User: The target is a sigma-70 family RNA polymerase sigma factor from Sphingobacteriaceae, possibly one domain of it. The binder is an antibody Fv: HC is its heavy chain, LC its light chain, each numbered sequentially from its first residue.

Target: MSERTKEELLFKKHYKSLCHFAWGMTSDMLAAEDVVSDAFLVYFNQKDRISEDETAIKNFLYSTVRFSCYNLARQRKIVNRYWEKNGYLDRYDSEIENNIIRSEVLAEILSIVATLPNACQQVFRKGYLEGLSNAEIAEEMGIRVNTVKTQKQRGMQVLIQKLNPEFLALFIFFIKN

Starting binder: VH: QVQLVQSGGGLVKPGGSLRLSCAASGFTFSKYAMSWIRQAPGKGLEWVSDIKSSGDKTEYADFVKGRLTISRDNVKNSMYLHMNSLRVEDTAVYYCARLNLYFDVWGQGTLVTVSA VL: EIVMTQSPGTLSLSPGETATLSCRASQMEHEILLAWYQQRRGQAPRLLIYGMFNRYTDTPDRFRGSGSGTDFILTISRLEPEDFAVYYCQYPYGSSLTFGQGTKLEIK

Predicted complex (target, then binder):
Amino acid sequence: MSERTKEELLFKKHYKSLCHFAWGMTSDMLAAEDVVSDAFLVYFNQKDRISEDETAIKNFLYSTVRFSCYNLARQRKIVNRYWEKNGYLDRYDSEIENNIIRSEVLAEILSIVATLPNACQQVFRKGYLEGLSNAEIAEEMGIRVNTVKTQKQRGMQVLIQKLNPEFLALFIFFIKN
Amino acid sequence: QVQLVQSGGGLVKPGGSLRLSCAASGFTFSKYAMSWIRQAPGKGLEWVSDIKSSGDKTEYADFVKGRLTISRDNVKNSMYLHMNSLRVEDTAVYYCARLNLYFDVWGQGTLVTVSA
Amino acid sequence: EIVMTQSPGTLSLSPGETATLSCRASQMEHEILLAWYQQRRGQAPRLLIYGMFNRYTDTPDRFRGSGSGTDFILTISRLEPEDFAVYYCQYPYGSSLTFGQGTKLEIK
């Protein structure tokens, strides 16, 4: 396998989950994508000094993204649910690990949901990424609350069929808590 | 336990030679770059050399000038510092360290004393 | 070539106080590359903070890293007796892995 192909696999493996992790911190997907792209550039420039262990590579990418998002949030005084819950200071390692797992689960969910009509995708993003209630989603989208519920049910049926059962269990755990 | 255990060192006259050893355990040694860092008595930390996980790429601080050579044996999970043409200013505690962008695991240190 | 400058050289405080240690890089490739190390008397250094504010394994939560640009801060709240040690910042640049000269945190 060529070095270029290995780099492409690393990028494809982590890009979406890193973007969702960054988006939770920035509330701006374009900024999140820029931060994630920069993290990969740093990795490739420093790879001779980074362990080839997959866990070590993953930890580096998430730490780099977390740092960049933290700086951006402080510099721009970003206020969102992530920073209200976690603060601008560092957290326990288990809290960071849970946020990484959540981001990986959500990335796979949104990849599956991307095959559905745009309204269903928006309901999933607003409900599960942004943490909005059904009433808040309905207000923002200009639709009825029952329509929001129907769209969530439609997406859930697709997830039950296509999502890895372990990730489905984790997703149900995360939305319950 | 992730561990680096150092050996070698001692007293040597100027112009002499030594070999320092660093034995790794508790992790997949061949997946990590490794480094030597030194500390002269009462002084700060000074980076000496790096070696890539495969052993095929090395970097040295400018003061080394070919006198010190880093090597590794991934079968024996060991790293070495071959020291030649030693000078009094090379007197220091030498640490081996695991490099994962940062020095996240350190050996206990080995004293090298160079004096007439 | 990069120069890492730490200040103060020596900081004298009592247990329970808060220490603030500064590190400045003469230039910077990426802020994530900064690390802080602790060296207690007679011991090897150990990694405390990596990526500016991430605590390494077993680093107490009273240790906090921060900074922006080329200016970095290590803050140690509620100083414990074991925290009186020498602290080094470190930053890789190009082929070089440069340390600051150290800040000695000593008991008053």

All structures and binding outcomes discussed here are computed, not measured at the bench.

The first mutant has three replacements: histidine in place of HC Tyr32 in CDR-H1, lysine in place of HC Ser53 in CDR-H2, and tyrosine in place of LC Ser95 in CDR-L3. How does it fare?

Advisor: In the starting design, HC Tyr32 rests against the target's Ser51, HC Ser53 hydrogen-bonds to its Glu52, and LC Ser95 makes only slight contact with its Arg49. The mutant shows a large predicted loss, so the start remains the incumbent. No reliable placement emerges, so new contacts can't be read. Lysine's charge should suit Glu52, so charge alone doesn't explain the result.

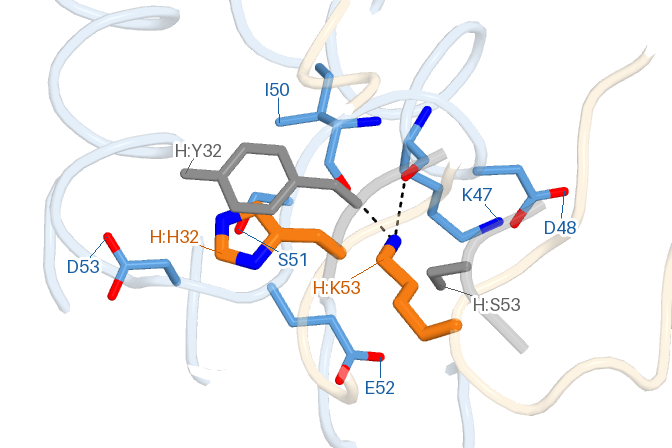
Lysine in place of HC Ser53 and histidine in place of HC Tyr32, near target residues Ser51, Glu52 and Asp53; old side chains are gray, new ones orange and the target's blue. The close-ups each come from a single predicted structure, whose polar contacts are dashed; the text follows the consensus of the predictions, so the two can differ.

User: Same three positions, different residues: leucine in place of HC Tyr32, aspartate in place of HC Ser53, glycine in place of LC Ser95. The old contacts are the ones you just gave.

Advisor: This mutant scores far below the incumbent, which stays. Again the model can't settle on an arrangement. Aspartate would bring negative charge towards the target's Glu52, a possible contributor, but lysine at HC 53 also came with a large loss. Neither result isolates one position.

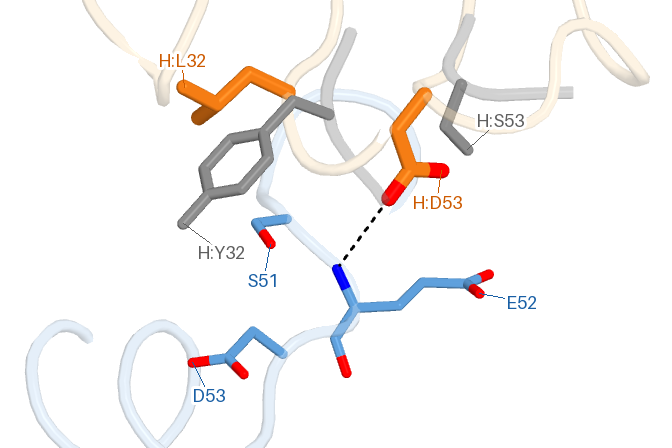
Aspartate in place of HC Ser53 and leucine in place of HC Tyr32, near target residues Ser51, Glu52 and Asp53.

User: Now alanine in place of HC Leu99 in CDR-H3, with lysine in place of LC Ser95 and aspartate in place of LC Leu97, both in CDR-L3. What do the old residues touch?

Advisor: All three face the target's Arg49: HC Leu99 and LC Leu97 pack against it, while LC Ser95 only grazes it. The calculation strongly disfavors the mutant, and the incumbent stands. With no dependable pose, the reason is open. Alanine offers less surface and lysine repeats arginine's charge, either of which may hurt; aspartate's charge should have suited Arg49.

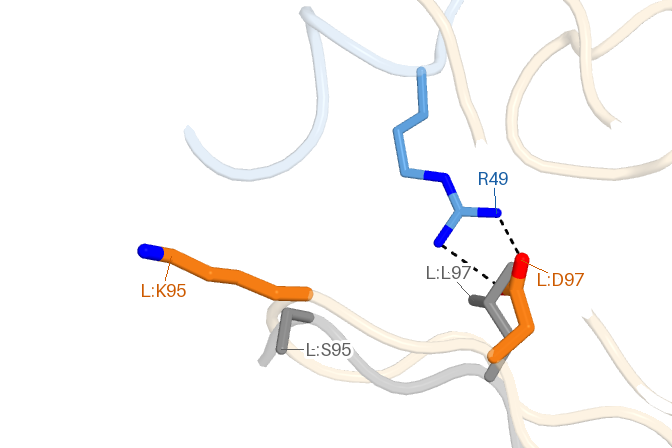
Aspartate in place of LC Leu97 and lysine in place of LC Ser95, near the target's Arg49.

User: Next, tryptophan in place of HC Tyr32, glutamate in place of LC Asn54 in CDR-L2, and tryptophan in place of LC Tyr93 in CDR-L3. HC Tyr32 still sits on the target's Ser51.

Advisor: LC Asn54 hydrogen-bonds to the target's Arg66, and LC Tyr93 has no lasting target contact. Predicted binding is plainly stronger, and this mutant becomes the incumbent. HC Trp32 now reaches the target's Ser51, Asp53 and Ala56; LC Glu54 forms a salt bridge with Arg66 and packs on Ser63; LC Trp93 covers Asn45 and Gln46. Larger aromatic surfaces and an opposite charge probably help, though the three shares can't be separated.

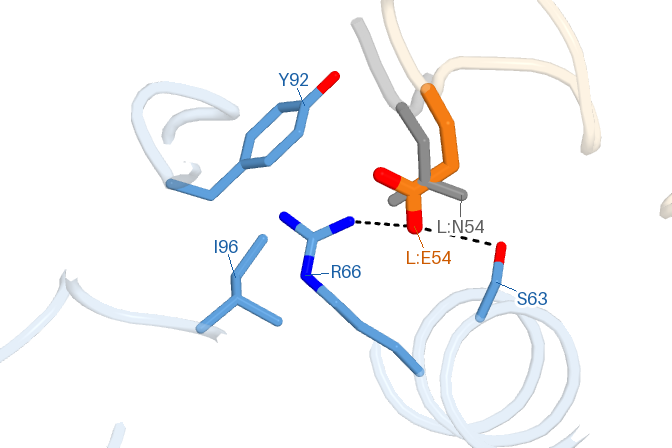
Glutamate in place of LC Asn54, with target residues Ser63, Arg66, Tyr92 and Ile96.

User: On that design, try histidine in place of HC Lys31 in CDR-H1, histidine in place of LC Trp93, and aspartate in place of LC Leu97.

Advisor: HC Lys31 uses its backbone to hydrogen-bond with the target's Ser51 and Glu52, and also packs on Glu52. LC Trp93 covers Asn45 and Gln46, and LC Leu97 lies on Arg49. The mutant is predicted to bind more weakly, a plain loss, and the incumbent is kept. HC His31 retains the backbone bonds but not the packing, and LC His93 loses steady contact. LC Asp97 does gain a salt bridge with Arg49, evidently not enough to compensate; the smaller ring at LC 93 may be part of the cost.

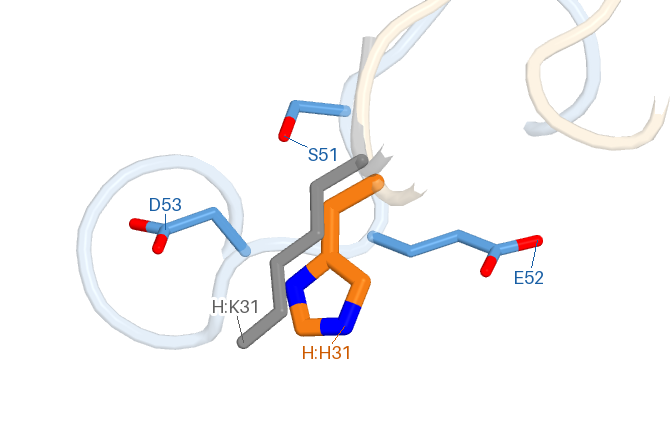
Histidine in place of HC Lys31, near target residues Ser51, Glu52 and Asp53.

User: What about tyrosine in place of HC Lys52 in CDR-H2, valine in place of HC Asn100 in CDR-H3, and tyrosine in place of LC Leu97?

Advisor: HC Lys52 holds the target's Asp48 through a salt bridge, HC Asn100's side chain hydrogen-bonds to the backbone of Ser51, and LC Leu97 packs on Arg49. There is a large predicted loss, and the incumbent doesn't change. The modelled complex is too uncertain to give new contacts. Still, tyrosine can't replace lysine's charge, nor valine asparagine's hydrogen bond, so lost polar pairing is a reasonable suspicion.

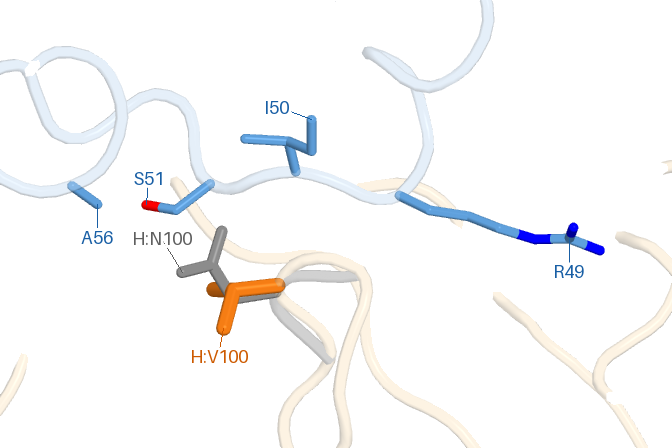
Valine in place of HC Asn100, laid onto the earlier design's pose, with target residues Arg49, Ile50, Ser51 and Ala56.

User: Then lysine in place of HC Leu99, together with lysine in place of LC Arg55 in CDR-L2.

Advisor: HC Leu99 packs on the target's Arg49, while LC Arg55 only brushes Tyr92. The mutant falls far below the incumbent in predicted binding and is set aside. HC Lys99 still lies against Arg49, but with matching positive charge. HC Asp50 loses its salt bridge to that arginine, though HC Glu59 forms one. Repulsion between the two positive side chains is the likeliest cause.

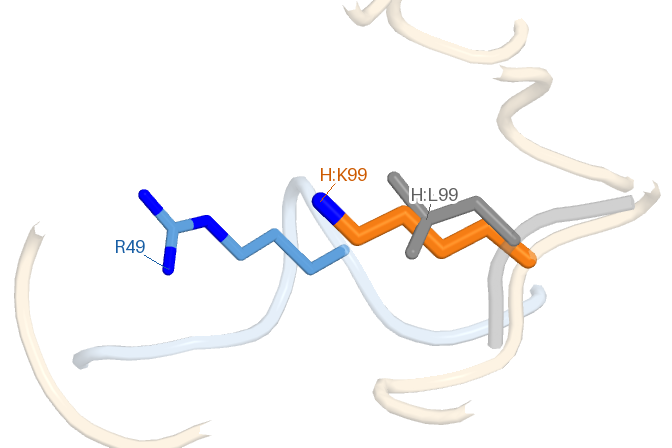
Lysine in place of HC Leu99, beside the target's Arg49.

User: Consider phenylalanine in place of HC Leu101 in CDR-H3 and lysine in place of LC Gly94 in CDR-L3.

Advisor: HC Leu101 packs on the target's Gln46 and Phe60 and pairs backbone to backbone with Arg49; LC Gly94 gives Arg49 a backbone hydrogen bond. The calculation favors this mutant, a plain gain, and it becomes the incumbent. HC Phe101 keeps every contact of the old leucine, while LC Lys94 has only light contact with Asn45, Gln46 and Arg49. Elsewhere, LC Glu31 now hydrogen-bonds to Ser68. An added aromatic ring near Phe60 may help, but the contacts don't fully account for the gain.

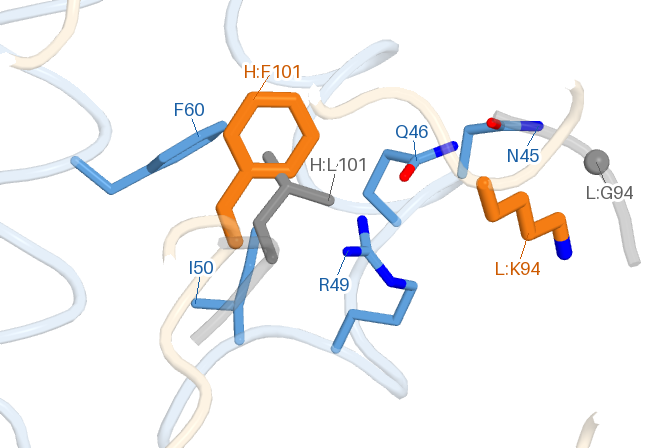
Phenylalanine in place of HC Leu101 and lysine in place of LC Gly94, near target residues Asn45, Gln46, Arg49, Ile50 and Phe60.

User: Starting from there: proline in place of HC Ala33 in CDR-H1, aspartate in place of LC Glu31 and alanine in place of LC Leu33, both in CDR-L1.

Advisor: HC Ala33 touches the target's Arg49, LC Glu31 hydrogen-bonds to Ser68, and LC Leu33 packs on Thr64 and Phe67. The mutant is predicted to bind more tightly by a plain margin, and it takes over as the incumbent. HC Pro33 now meets Asp48, Arg49 and Ile50. LC Asp31 hydrogen-bonds to both Ser68 and Asn71, while LC Ala33 keeps only Phe67. The wider contact at HC 33 and the extra polar bond plausibly outweigh the trimmed leucine.

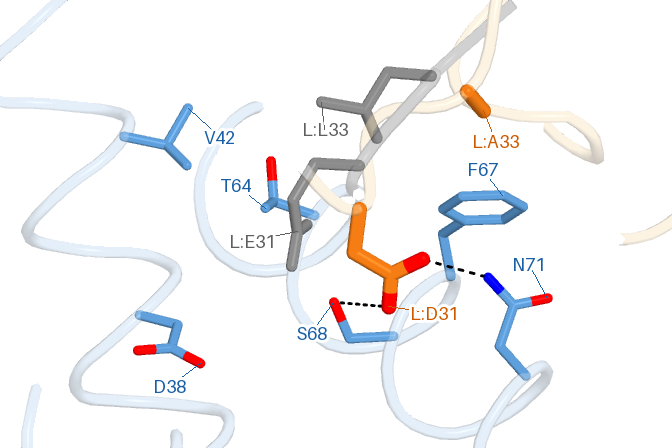
Aspartate in place of LC Glu31 and alanine in place of LC Leu33, near target residues Asp38, Val42, Thr64, Phe67, Ser68 and Asn71.

User: Now three positions from those last two rounds: glutamine in place of HC Pro33, glutamine in place of HC Phe101, valine in place of LC Asp31. HC Phe101 now packs on the target's Ile50 as well as Gln46 and Phe60, I take it?

Advisor: Yes, and its backbone bonds to Arg49. HC Pro33 and LC Asp31 have the contacts just described. This change brings a large predicted loss, and the incumbent stays. HC Gln33's side chain hydrogen-bonds to the backbone of Asp48 and Ile50, but HC Gln101 packs only on Phe60, and LC Val31 trades its hydrogen bonds for packing on Val42, Thr64 and Phe67. Swapping an aromatic for a polar chain beside Phe60 probably costs something; the shares remain unknown.

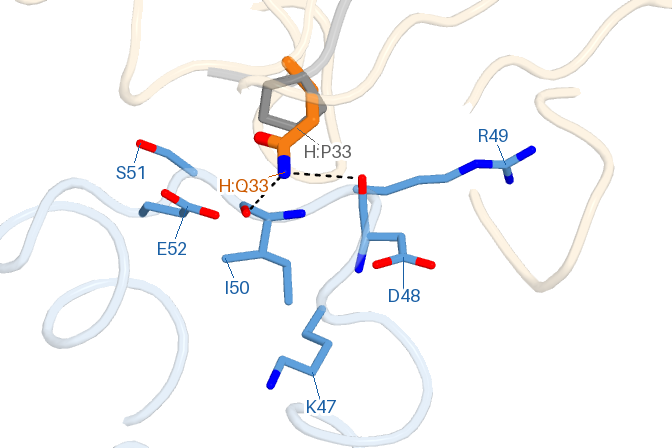
Glutamine in place of HC Pro33, with target residues Lys47, Asp48, Arg49, Ile50, Ser51 and Glu52.

User: On the light chain alone: isoleucine in place of Phe53 and asparagine in place of Glu54, both in CDR-L2, plus serine in place of Lys94.

Advisor: LC Phe53 packs on the target's Arg66, Phe67 and Tyr70; LC Glu54 salt-bridges Arg66 and touches Ser63; LC Lys94 packs on Gln46 and bonds to it through its backbone. The mutant scores level with the incumbent, which is retained. LC Ile53 loses Phe67, LC Asn54 keeps a hydrogen bond to Arg66, and LC Ser94 has no steady contact. Isoleucine stays greasy and asparagine polar, which may be enough here.

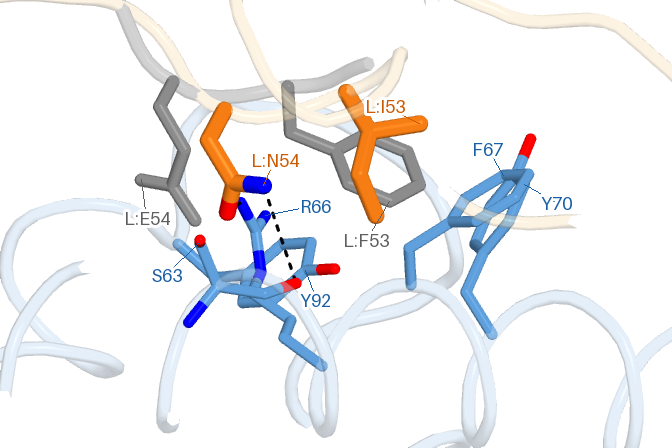
Isoleucine in place of LC Phe53 and asparagine in place of LC Glu54, near target residues Ser63, Arg66, Phe67, Tyr70 and Tyr92.

User: And glutamine in place of HC Ser30, with tryptophan in place of HC Pro33, both in CDR-H1?

Advisor: HC Ser30 barely meets the target's Glu52; HC Pro33 packs on Asp48, Arg49 and Ile50. Predicted binding is much weaker, so the incumbent holds. HC Gln30 is as peripheral as the serine was. HC Trp33 hydrogen-bonds to the backbone of Asp48 but loses Arg49 and Ile50, and HC Lys52 loses its salt bridge with Asp48. The tryptophan's bulk may disturb that neighboring charge pair.

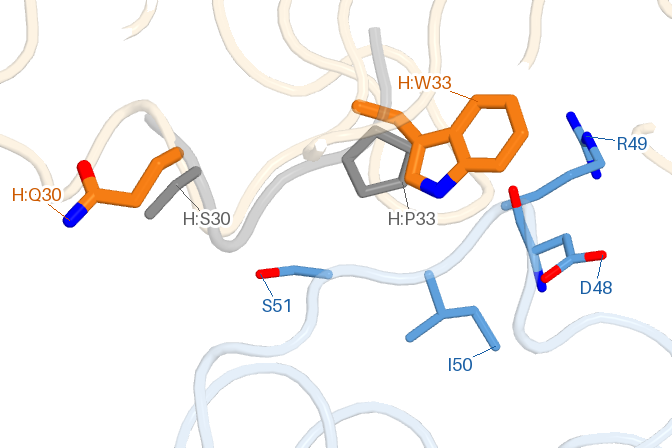
Tryptophan in place of HC Pro33 and glutamine in place of HC Ser30, near target residues Asp48, Arg49, Ile50 and Ser51.

User: Suppose tyrosine replaces HC Trp32, asparagine replaces LC Ala33, and asparagine replaces LC Glu54.

Advisor: HC Trp32 covers the target's Ser51, Asp53 and Ala56, LC Ala33 packs on Phe67, and LC Glu54 pairs with Arg66. The calculation disfavors the mutant, a plain loss, and the incumbent remains. HC Tyr32 keeps only Ser51, LC Asn33 has just slight contact with Thr64 and Phe67, and LC Asn54 hydrogen-bonds to Ser63 and Arg66. Since asparagine at LC 54 was also part of a mutant that drew level, the smaller HC ring or the polar group near Phe67 looks more suspect.

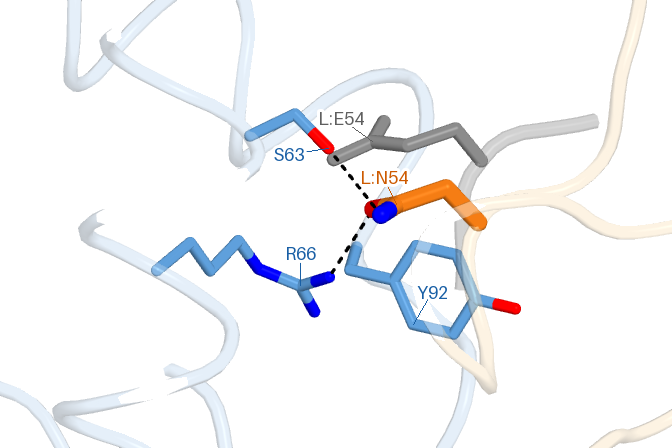
Asparagine in place of LC Glu54, with target residues Ser63, Arg66 and Tyr92.

User: Isoleucine in place of LC Phe53 again, this time with arginine in place of LC Leu97?

Advisor: LC Phe53 spans the target's Arg66, Phe67 and Tyr70, and LC Leu97 packs on Arg49. There is no real predicted change, and the incumbent is kept. LC Ile53 again holds Arg66 and Tyr70 without Phe67. LC Arg97 sits near Arg49 with like charge, yet no clear penalty appears; arginine's long, flexible chain may let the charges keep apart.

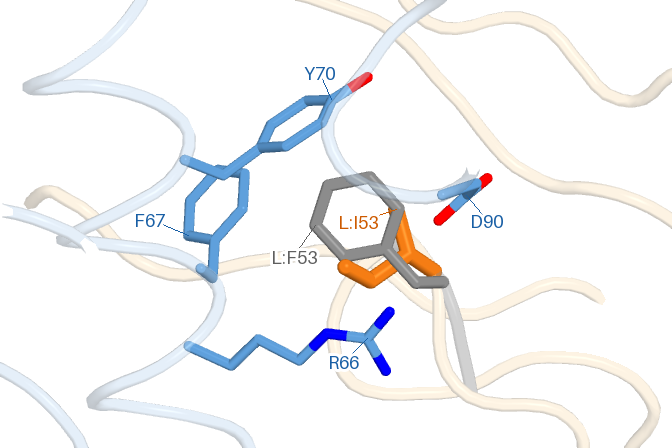
Isoleucine in place of LC Phe53, near target residues Arg66, Phe67, Tyr70 and Asp90.

User: Back to CDR-H3: tyrosine in place of HC Asn100 and valine in place of HC Phe101, with serine in place of LC Tyr50 in the framework.

Advisor: HC Asn100's side chain bonds to the backbone of the target's Ser51, HC Phe101 packs on Gln46, Ile50 and Phe60, and LC Tyr50 grazes Ser63. The mutant suffers a large predicted loss, leaving the incumbent in place. HC Tyr100 gains packing on Ile50, Ala56 and Phe60, plus hydrogen bonds to the backbone of Ala56 and Phe60, but gives up Ser51. HC Val101 loses Gln46, and LC Ser50 touches nothing steadily. The smaller chain at HC 101 may matter, though the new tyrosine contacts make the size of the loss hard to explain.

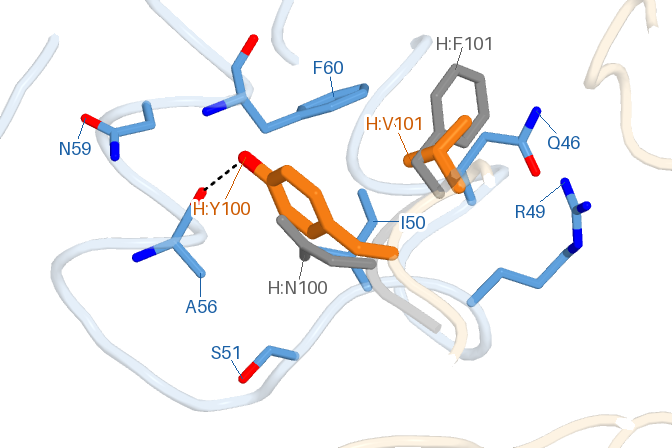
Tyrosine in place of HC Asn100 and valine in place of HC Phe101, near target residues Gln46, Arg49, Ile50, Ser51, Ala56, Asn59 and Phe60.

User: Next, tyrosine in place of HC Pro33 and phenylalanine in place of LC Asp31.

Advisor: HC Pro33 packs on the target's Asp48, Arg49 and Ile50, and LC Asp31 hydrogen-bonds to Ser68 and Asn71. The mutant is predicted to bind far more weakly, and the incumbent stands. HC Tyr33 keeps Asp48 and Ile50 but not Arg49, and HC Lys52 again loses its salt bridge with Asp48. LC Phe31 turns to Asp38 and Val42, without the polar bonds. Bulk at HC 33 and lost polarity at LC 31 are both plausible causes.

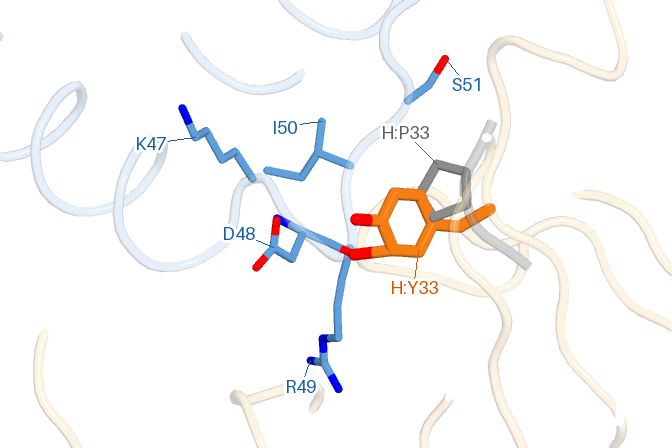
Tyrosine in place of HC Pro33, near target residues Lys47, Asp48, Arg49, Ile50 and Ser51.

User: And arginine in place of HC Lys57 in CDR-H2, valine in place of LC Ala33, leucine in place of LC Phe53?

Advisor: HC Lys57 forms a salt bridge with the target's Asp48, LC Ala33 packs on Phe67, and LC Phe53 on Arg66, Phe67 and Tyr70. Predicted binding is essentially unchanged, so the incumbent is not replaced. HC Arg57 keeps the salt bridge, LC Val33 keeps Phe67, and LC Leu53 holds Phe67 and Tyr70 while exchanging Arg66 for Tyr92. Each replacement preserves the old residue's charge or greasy character, which probably explains the tie.

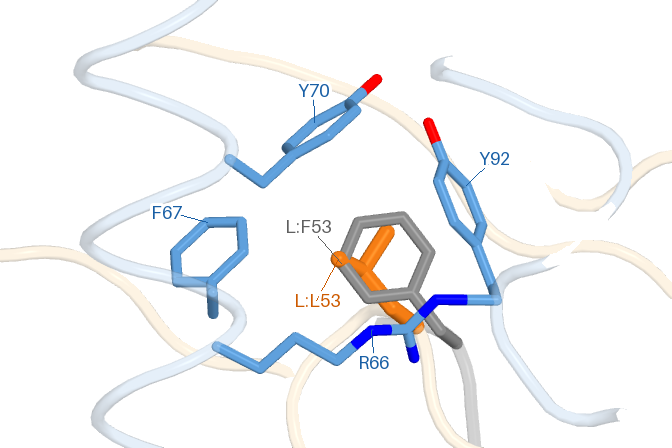
Leucine in place of LC Phe53, near target residues Arg66, Phe67, Tyr70 and Tyr92.

User: Which design finishes best overall?

Advisor: The one that brought in HC Pro33, LC Asp31 and LC Ala33, on top of HC Trp32, HC Phe101, LC Glu54, LC Trp93 and LC Lys94. Its predicted gain over the starting design is large, and its modelled interface is confident.

Final binder: VH: QVQLVQSGGGLVKPGGSLRLSCAASGFTFSKWPMSWIRQAPGKGLEWVSDIKSSGDKTEYADFVKGRLTISRDNVKNSMYLHMNSLRVEDTAVYYCARLNFYFDVWGQGTLVTVSA VL: EIVMTQSPGTLSLSPGETATLSCRASQMEHDIALAWYQQRRGQAPRLLIYGMFERYTDTPDRFRGSGSGTDFILTISRLEPEDFAVYYCQYPWKSSLTFGQGTKLEIK

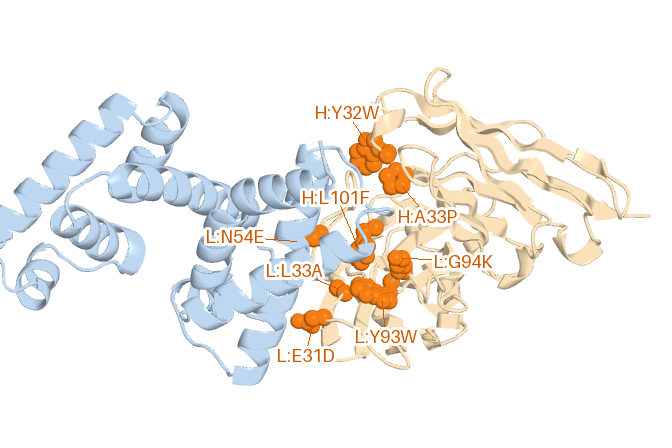
The whole final complex, target pale blue and binder pale orange, with side chains that differ from the start as orange spheres.

User: So what does this target want from a binder?

Advisor: The predictions favor a heavy chain that grips the stretch from Asp48 to Asp53. Positive side chains at HC 52 and 57 suit Asp48, and arginine serves as well as lysine at 57. HC Asp50 pairs with Arg49, though no mutant tests it. HC 99 favors leucine: alanine and lysine both accompany large losses, and a positive charge there looks risky.

At HC 32, broad tryptophan is favored over tyrosine, histidine or leucine. HC 33 favors compact proline; glutamine, tryptophan and tyrosine all appear in large losses. HC 101 favors phenylalanine near Ile50 and Phe60, over glutamine or valine. HC Ser53 and HC Asn100 are best left alone, as both alternatives tried at each came with large losses.

The light chain covers the helices. LC 93 favors tryptophan over Asn45 and Gln46, and LC 31 favors aspartate, which can bond to Ser68 and Asn71. LC 33 wants something small and greasy, alanine or valine, near Phe67. LC 53 accepts phenylalanine, isoleucine or leucine, and LC 54 either glutamate or asparagine facing Arg66. LC 94 and 97 look forgiving, at least to serine and arginine respectively.

What to avoid is bulk at HC 33, polar or shrunken chains at HC 101, and loss of the charge pairs around Asp48. Nearly all of these replacements came in groups, so each single-position lesson is a lead to test, not a settled rule.